# A minibinder at the surface of YjcQ

The target is the YjcQ protein from Burkholderiales, possibly a single domain of it.

Target sequence: MKRDWDLIRQQLTDIEEDRDVFVDIPKSPRWLDGETEAQYQEKIREYFATSNRICGHVELLAEAGYIEGIKIIRDSTGECHWAITTPRLTMTGHDLLDTMRSNSVWTAVKDIAKKKGIDLTFEVIKQLTGLALKQVVGS

Starting minibinder sequence: SISTDQVKETLVELLGLESEDDLYVDVSDKGKISIYYKGEPVTSNIYEDGDYDVVLVYYVNEDGIEYLVNIWVDEDGNVVSSRLIRLN

A model of the two together, with the target as the first chain:
């Protein structure tokens, strides 16, 4: 799974704002009357793609120590579930989010990375934020 | 609505807890669950599985043993099945 830094930014923001990071995961699909097997399998594929992407990023943030209070659990079918206490950012989670808060700066970071053909990492984001800030404020 | 008394009874049985009186279980109007054991929050959730609601509990005991509990609750709010798995 490739890291989606826009999703990471959104998840950190949602947790800071006490919002549900799992809201975009659809209900587990059911085989409806009149559906072909191919139609049902496509619904299943789309469900797992969305669920695994969202839950996988939350799990990465928790493993990296950016968030606490969420446990990702996978059942025997591979379906992802989550259990919570009080979701929160850690201090390092706040520091990460601080580097990407401004929409204009964040957009500039992504544009610089795209133009230079470089993959975003936390260290690259920190360096590009400094450059992007100078461009946005005109210094 | 979910019978919180039956959920507490199931958790005591499966996890070997001391008493149901040590558990507080609340389910909000929005279907969110809050569980406390001896005043400490317990990592939990509710999700749908067909016509059932499933209470999910992640519990770590004093020895660091991690447990996962699933409790299936029918449309009438009754516990109809449960499962305990040790994770570590």
């Amino acid at each position: 799974m490739k890291r989606d830094w826009d999703l990471i930014r959104q998840q950190l923001t949602d947790i800071e704002e006490d919002r549900d990071v799992f809201v975009d995961i659809p209900k587990s699909p059911r085989w409806l009357d009149g559906e072909t097997e191919a139609q049902y399998q496509e619904k299943i594929r789309e469900y797992f793609a969305t669920s695994n992407r969202i839950c996988g990023h939350v799990e990465l943030l928790a493993e990296a120590g950016y968030i606490e209070g969420i446990k990702i659990i996978r059942d025997s079918t591979g379906e992802c579930h989550w259990a919570i206490t009080t979701p929160r950012l850690t201090m390092t989670g706040h520091d990460l989010l601080d580097t990407m808060r401004s929409n204009s700066v964040w957009t500039a970071v992504k544009d610089i990375a795209k133009k230079k053909g470089i993959d975003l990492t936390f260290e690259v984001i920190k360096q590009l934020t400094g450059l992007a800030l100078k461009q946005v404020v005109g210094s | 609505s979910i019978s919180t008394d039956q959920v507490k009874e199931t958790l005591v049985e499966l996890l070997g807890l001391e008493s149901e009186d040590d558990l507080y279980v609340d389910v909000s109007d929005k279907g969110k669950i809050s569980i406390y054991y001896k005043g400490e929050p317990v990592t939990s959730n509710i999700y749908e599985d067909g016509d059932y609601d499933v209470v999910l509990v992640y519990y770590v005991n004093e020895d660091g043993i991690e447990y996962l509990v699933n409790i299936w609750v029918d449309e009438d709010g009754n516990v109809v099945s449960s499962r305990l798995i040790r994770l570590n």

Every structure and effect on binding described here comes from computation rather than experiment.

## The binder's central strands

The first design combines Glu48Trp and Tyr58Ile. With the starting sequence as the baseline, the pair is predicted to lower affinity. Originally, binder Glu48 forms a salt bridge with target Lys27, and binder Tyr58 rests against target Lys71. Tryptophan removes the charge and isoleucine removes the ring, but the variant cannot be placed reliably on the target, and neither change can be singled out. The starting sequence remains the current lead.

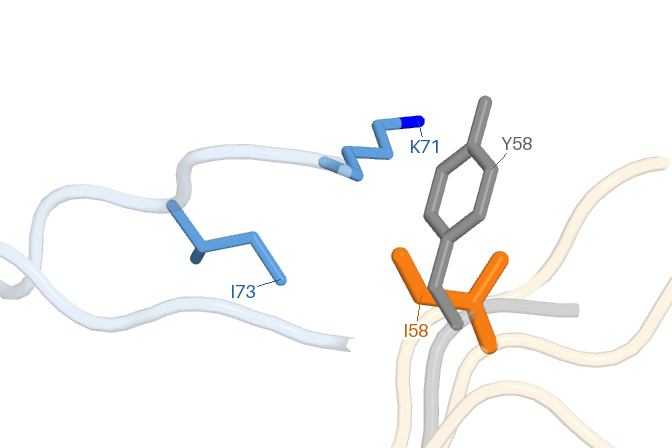
Tyr58Ile beside target Lys71 and Ile73, with the old side chain in gray, the new one in orange and target residues in blue. Each close-up shows one of several predicted models, with close polar atoms joined by dashes; the discussion ignores those that don't recur across predictions.

The next substitution is Leu68Glu, in the binder's fifth strand. The predicted change in binding is a large increase, and this design becomes the current lead. Both side chains touch target Ile73, so the contacts do not explain the gain. One inference is that glutamate keeps the nonpolar contact through its methylene groups while adding a charge suited to a target strand that carries Lys71 and Arg74.

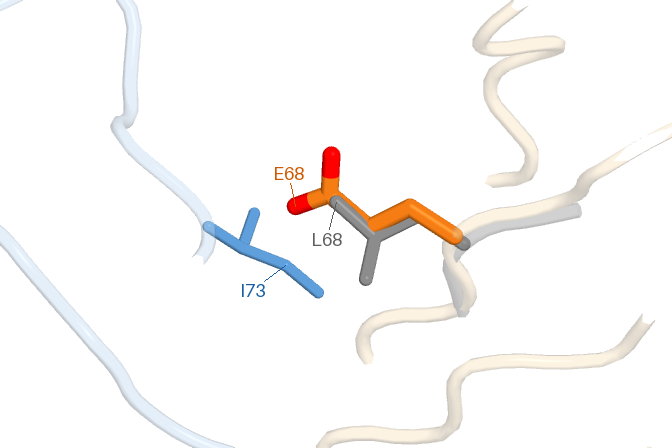
Leu68Glu beside target Ile73.

The variant adding Pro41Met and Tyr58Val is predicted to be a far better binder than the current lead, and replaces it. Methionine keeps proline's contact with target Thr85. Valine, in the fourth strand, touches target Ile73 as well as Lys71, and binder Asn45 registers a gain in contact with target Ala83. A compact, strand-favoring valine may fit well here, and flexible methionine may settle more closely against Thr85, but the credit belongs to the pair.

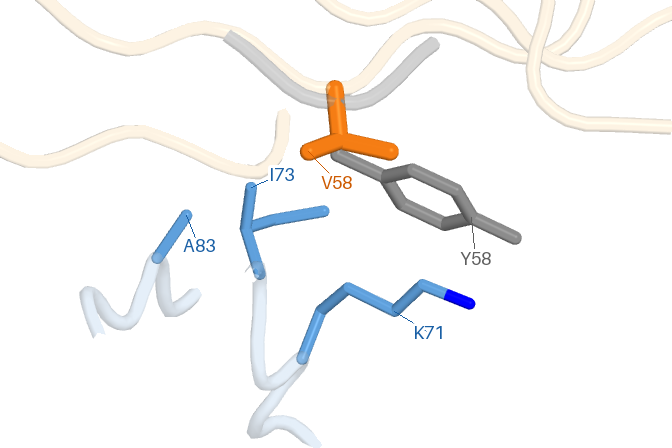
Tyr58Val with target Lys71, Ile73 and Ala83.

## The loop at 43 and the surface around target Ile73

Against the current lead, Thr43Tyr with Ser81Asn is predicted to lower affinity sharply. Binder Thr43 lies against target Ala83 and Ile84. Tyrosine keeps Ala83 and reaches Lys71 and Thr85, but gives up Ile84, while binder Asn45 loses Ala83. Binder position 81 has no persistent target contact in either form. The tyrosine hydroxyl may be awkward to accommodate, although an indirect effect of Asn81 cannot be excluded.

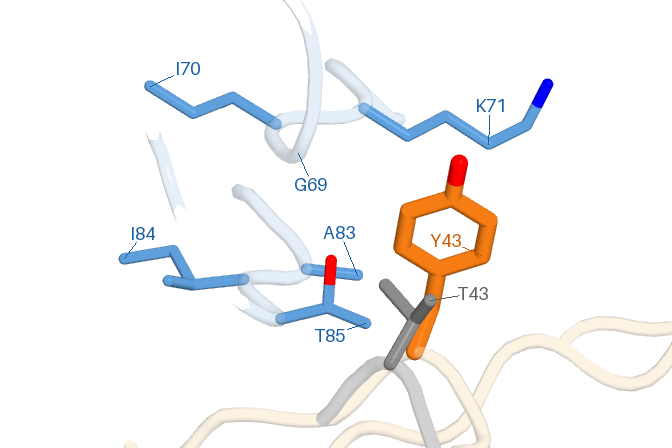
Thr43Tyr beside target Gly69 to Lys71 and Ala83 to Thr85.

For Leu56Phe, the computed effect on binding is a large decrease. Binder Leu56 touches target Ile73 and Ala83, a nonpolar patch spanning two strands. With phenylalanine, no dependable binding arrangement emerges. Both residues are hydrophobic, which suggests that shape matters and that a rigid ring fits this space poorly.

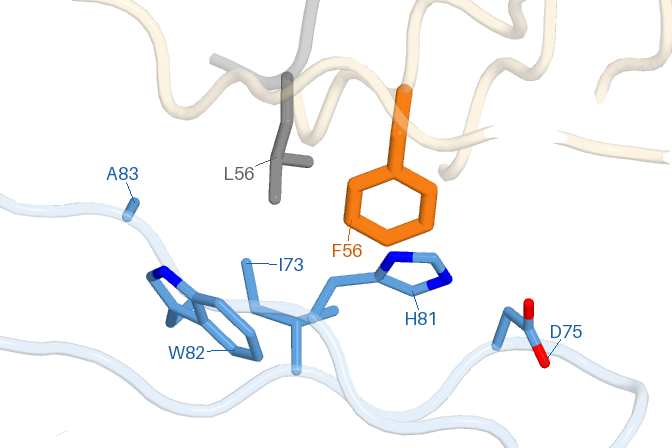
Leu56Phe near target Ile73, Asp75 and His81 to Ala83.

The Glu68Arg variant is expected to bind much more weakly than the current lead. Arginine touches target Ile73 just as glutamate does, so the contacts again leave the difference unexplained. Glutamate now outperforms both a neutral and a positive residue, which supports the inference that this position favors negative charge.

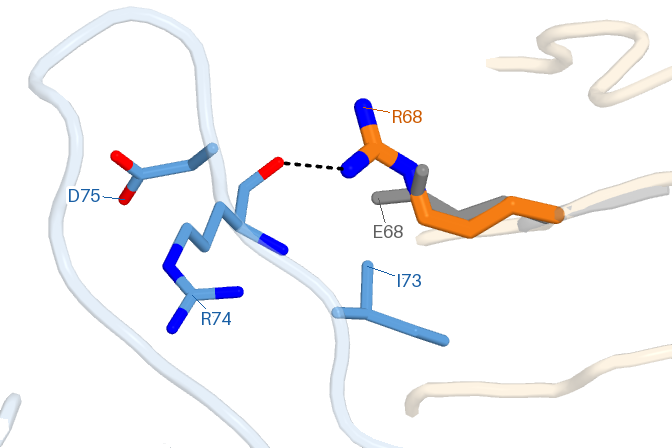
Glu68Arg beside target Ile73, Arg74 and Asp75.

Relative to the current lead, Tyr47Phe with Leu56Ala is predicted to reduce affinity greatly. Binder Tyr47 normally lies against target His81, and Leu56 covers target Ile73 and Ala83; the variant has no trustworthy placement. Alanine may be too small to fill the space leucine occupies, but the loss of the tyrosine hydroxyl could also contribute.

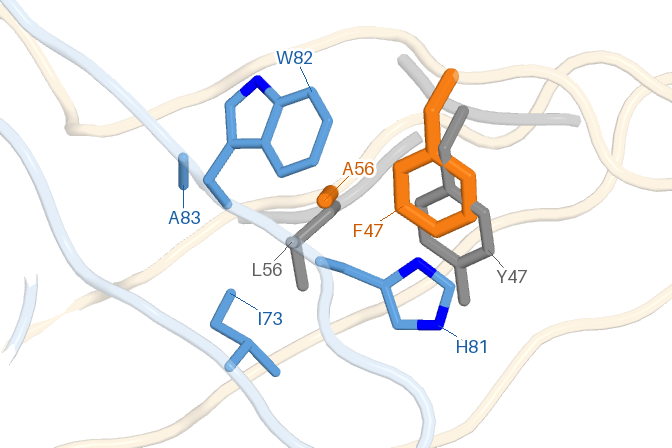
Leu56Ala and Tyr47Phe with target Ile73 and His81 to Ala83.

Leu56Asp brings a large predicted decrease in binding. The modelled complex becomes too uncertain to say what replaces leucine's contacts. Burying a carboxylate against target Ile73 and Ala83 would strip it of water without supplying a polar partner, consistent with a site that needs a nonpolar side chain of the right shape.

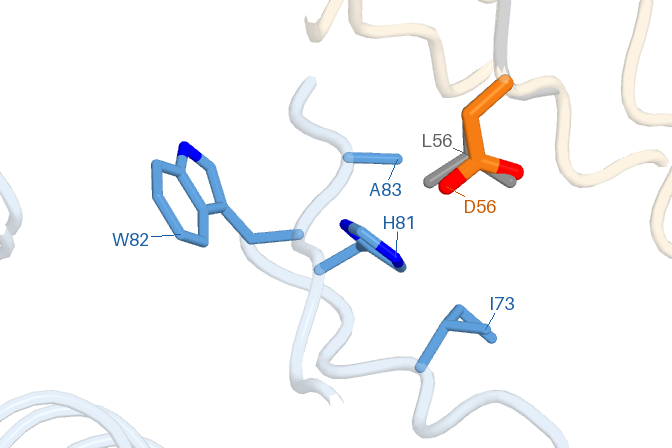
Leu56Asp, laid onto the earlier design's pose, near target Ile73 and His81 to Ala83.

## The strand pairing and the loop at 41

The design with Asn45Thr and Ser81Lys is predicted to be a much poorer binder than the current lead. Binder Asn45 hydrogen-bonds to the backbone of target Trp82 and touches Trp82 and Ala83. Threonine keeps the hydrogen bond but lies against Ile73 and Ala83, and the binder shifts. Binder Thr43 trades target Ala83 and Ile84 for Lys71, and the backbone hydrogen bond between binder Ser44 and target Ile84 disappears.

Binder Lys32 gains hydrogen bonds to the backbone of target Ile84 and Thr85, apparently without compensating, while binder Lys81 finds no lasting partner. Disturbed strand pairing is a plausible cause of the decline.

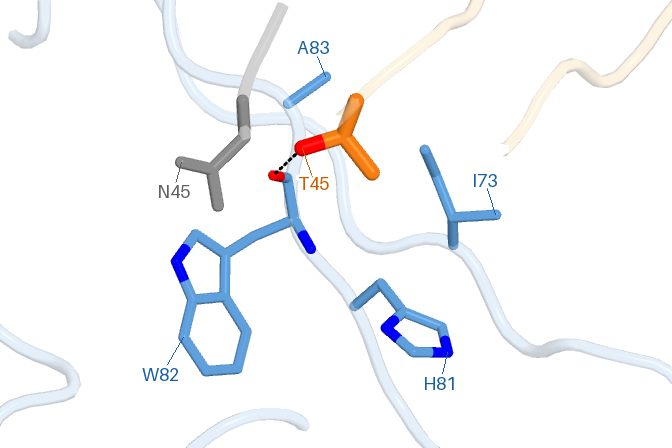
Asn45Thr with target Ile73 and His81 to Ala83.

Taking the current lead as the baseline, Met41Pro with Tyr47Phe lowers predicted affinity substantially. The restored proline only grazes target Thr85, and binder Asn45 loses target Ala83. Phenylalanine still meets target His81. The fading loop contact suggests that methionine's reach is useful, though the missing hydroxyl at 47 may share responsibility.

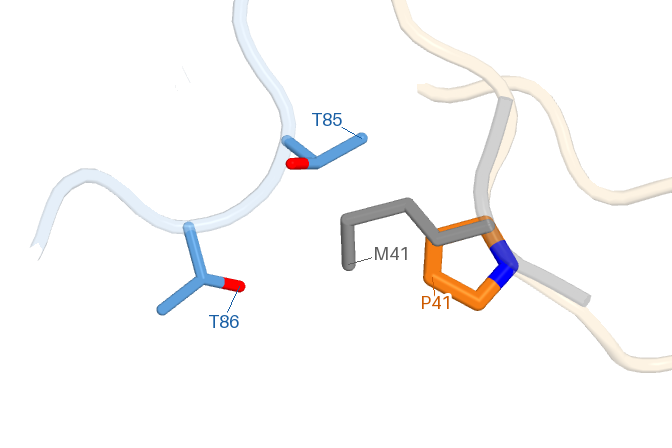
Met41Pro beside target Thr85 and Thr86.

For Asn45Arg with Glu68Leu, the modelled change in binding is a steep decrease. Arginine still touches target Trp82 and Ala83 but lacks asparagine's hydrogen bond to the Trp82 backbone, and leucine still touches target Ile73. Binder Leu56 exchanges target Ala83 for His81, and binder Val58 loses target Lys71. Because this design also undoes the favorable Leu68Glu substitution, the cost of arginine itself is unknown.

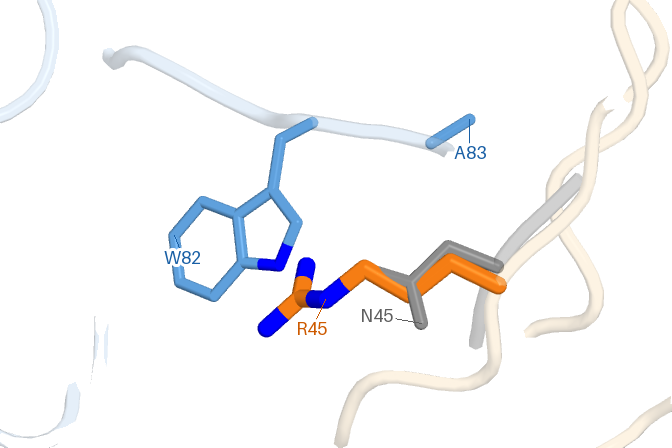
Asn45Arg against target Trp82 and Ala83.

The variant carrying Met41Pro and Asn45Thr is expected to bind far less well than the current lead. Proline has no consistent target contact. Threonine again keeps the bond to the target Trp82 backbone while touching Ile73 and Ala83, and again the binder shifts. Binder Thr43 moves from target Ala83 and Ile84 to Lys71 and Ile73, binder Lys32 bonds to the target Thr85 backbone, and binder Ser44 loses its bond to target Ile84. A similar displacement in both Thr45 designs suggests that the branched side chain changes how the strands meet.

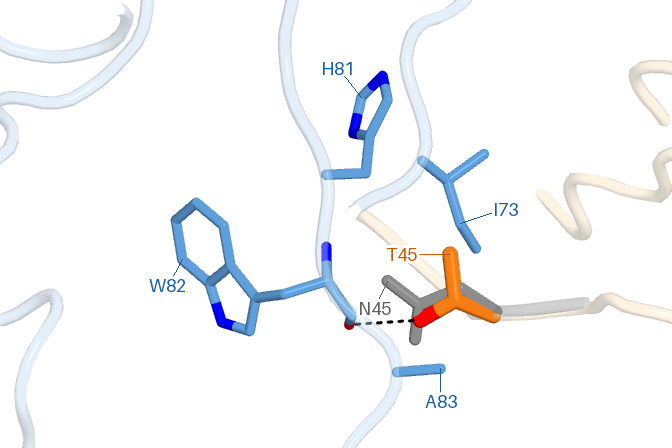
Asn45Thr, with the old binder laid onto the new pose, near target Ile73 and His81 to Ala83.

## Charged contacts and aromatic side chains

Compared with the current lead, Glu48Asn is predicted to weaken affinity greatly. The shorter, neutral asparagine cannot reproduce glutamate's salt bridge with target Lys27, and the binder's position becomes uncertain. Charge, reach or both may matter in this background; the substitution does not separate them.

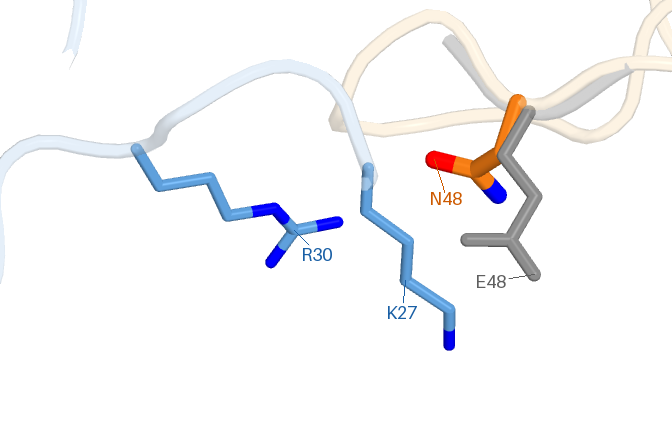
Glu48Asn, laid onto the earlier design's pose, near target Lys27 and Arg30.

The predicted result of Met41Asn with Glu48Ile is a large decrease in binding. A short polar residue replaces the methionine on target Thr85, and a nonpolar one replaces the glutamate paired with target Lys27. Either could be costly, and no well-defined complex is available to distinguish them.

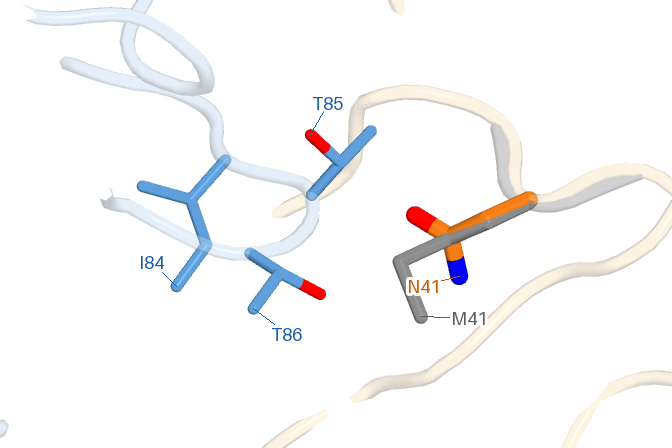
Met41Asn, laid onto the earlier design's pose, beside target Ile84, Thr85 and Thr86.

The Tyr47Phe and Leu56Phe variant is modelled as a far weaker binder than the current lead. The former contacts, Tyr47 with target His81 and Leu56 with target Ile73 and Ala83, give way to an unresolved arrangement. Leu56Phe is strongly unfavorable alone, so this shows only that Tyr47Phe does not rescue it.

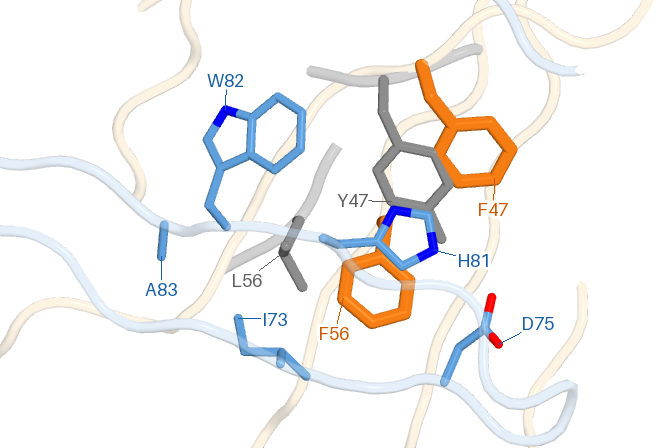
Leu56Phe and Tyr47Phe near target Ile73, Asp75 and His81 to Ala83.

With the current lead as the reference, Glu66Gln plus Glu68Arg is predicted to cut affinity sharply. Binder Glu66 forms a salt bridge with target Lys71, and Glu68 touches target Ile73. Neutralizing one and reversing the other leaves no reliable placement. This fits a preference for negative charge along the fifth strand, although Glu68Arg alone could account for the decline.

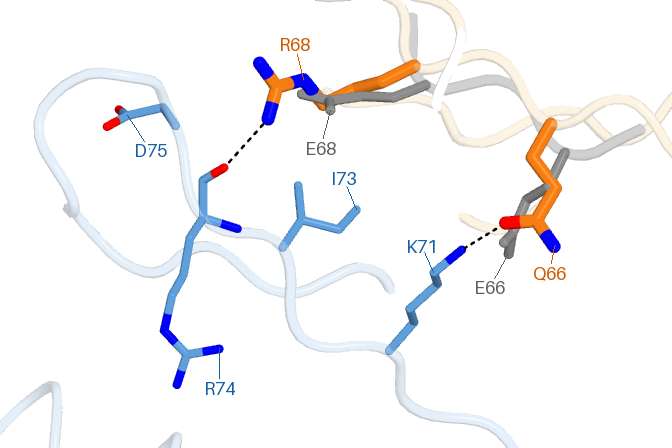
Glu68Arg and Glu66Gln with target Lys71, Ile73, Arg74 and Asp75.

For Thr43Phe with Glu48Gln, the predicted change in binding is an increase, and the design becomes the current lead. Phenylalanine retains threonine's contacts with target Ala83 and Ile84 and extends to Gly69, Ile70, Lys71 and Thr85. Glutamine makes no sustained target contact, and binder Asn45 loses target Ala83. The broad nonpolar contact of the ring probably outweighs these losses, though neither substitution is tested alone. The Lys27 salt bridge is evidently dispensable in this model.

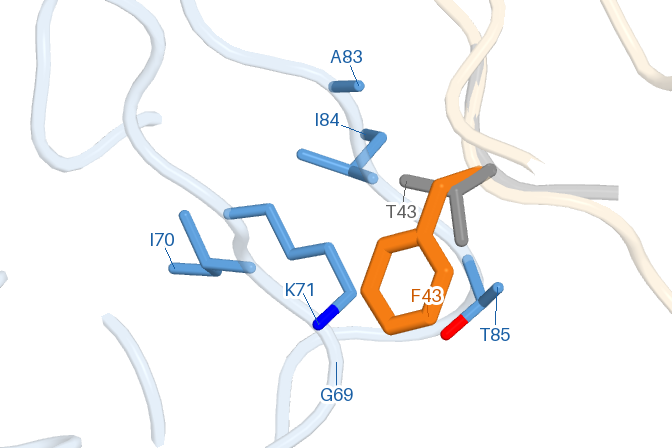
Thr43Phe against target Gly69 to Lys71 and Ala83 to Thr85.

The Phe43His variant is predicted to bind much more weakly than the current lead, which is retained. Phenylalanine spans the target surface from Gly69 to Thr85, across the two strands, whereas histidine yields no convincing bound arrangement. Together with the tyrosine design, this suggests that the site favors a wholly nonpolar ring over one bearing polar atoms.

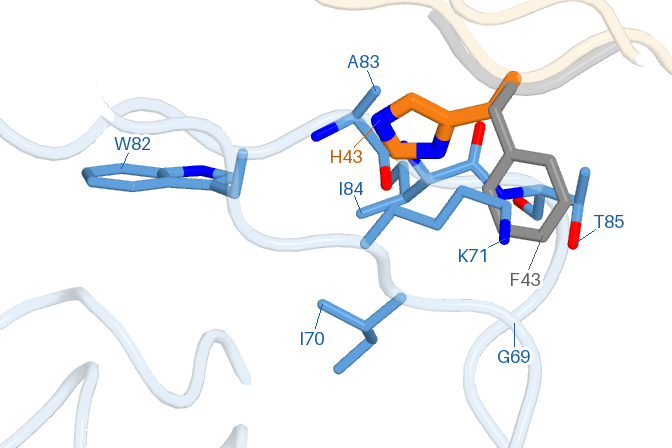
Phe43His, laid onto the earlier design's pose, beside target Gly69 to Lys71 and Trp82 to Thr85.

## The complete interface

The best design overall carries Pro41Met, Thr43Phe, Glu48Gln, Tyr58Val and Leu68Glu. It is predicted to bind far better than the starting sequence, with a confidently modelled interface.

Final sequence: SISTDQVKETLVELLGLESEDDLYVDVSDKGKISIYYKGEMVFSNIYQDGDYDVVLVVYVNEDGIEYEVNIWVDEDGNVVSSRLIRLN

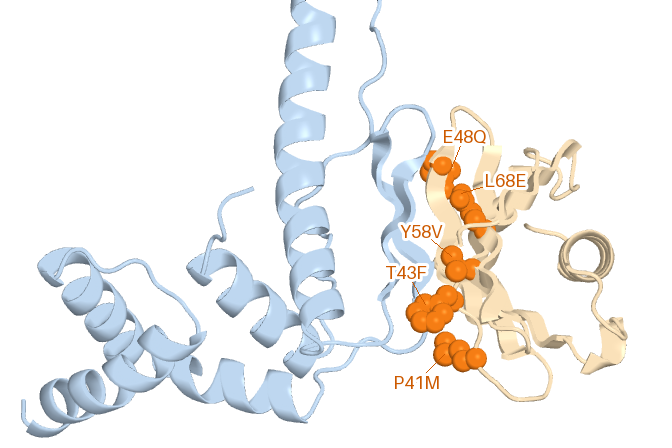
The whole final complex, with the target in pale blue, the binder in pale orange and side chains that differ from the start as orange spheres.

The predictions favor a binder that pairs with the target's strand through backbone hydrogen bonds, from binder Ser44 to target Ile84 and from binder Asn45 to target Trp82. Around this pairing they favor closely fitted nonpolar side chains: Phe43 across target Gly69 to Lys71 and Ala83 to Thr85, Leu56 on Ala83, Val58 on Lys71 and Ile73, and Met41 on Thr85. Binder Tyr47 supplies a ring against target His81, though the value of its hydroxyl is unsettled. Acidic residues suit the fifth strand, where Glu66 pairs with target Lys71 and Glu68 lies against target Ile73.

The predictions most clearly disfavor histidine at binder position 43, phenylalanine or aspartate at 56, arginine at 68 and asparagine at 48, where glutamine is tolerated alongside Phe43. Evidence from paired substitutions also argues for avoiding proline at 41, tyrosine at 43, and replacements of Asn45 that displace the paired strands or give up its hydrogen bond.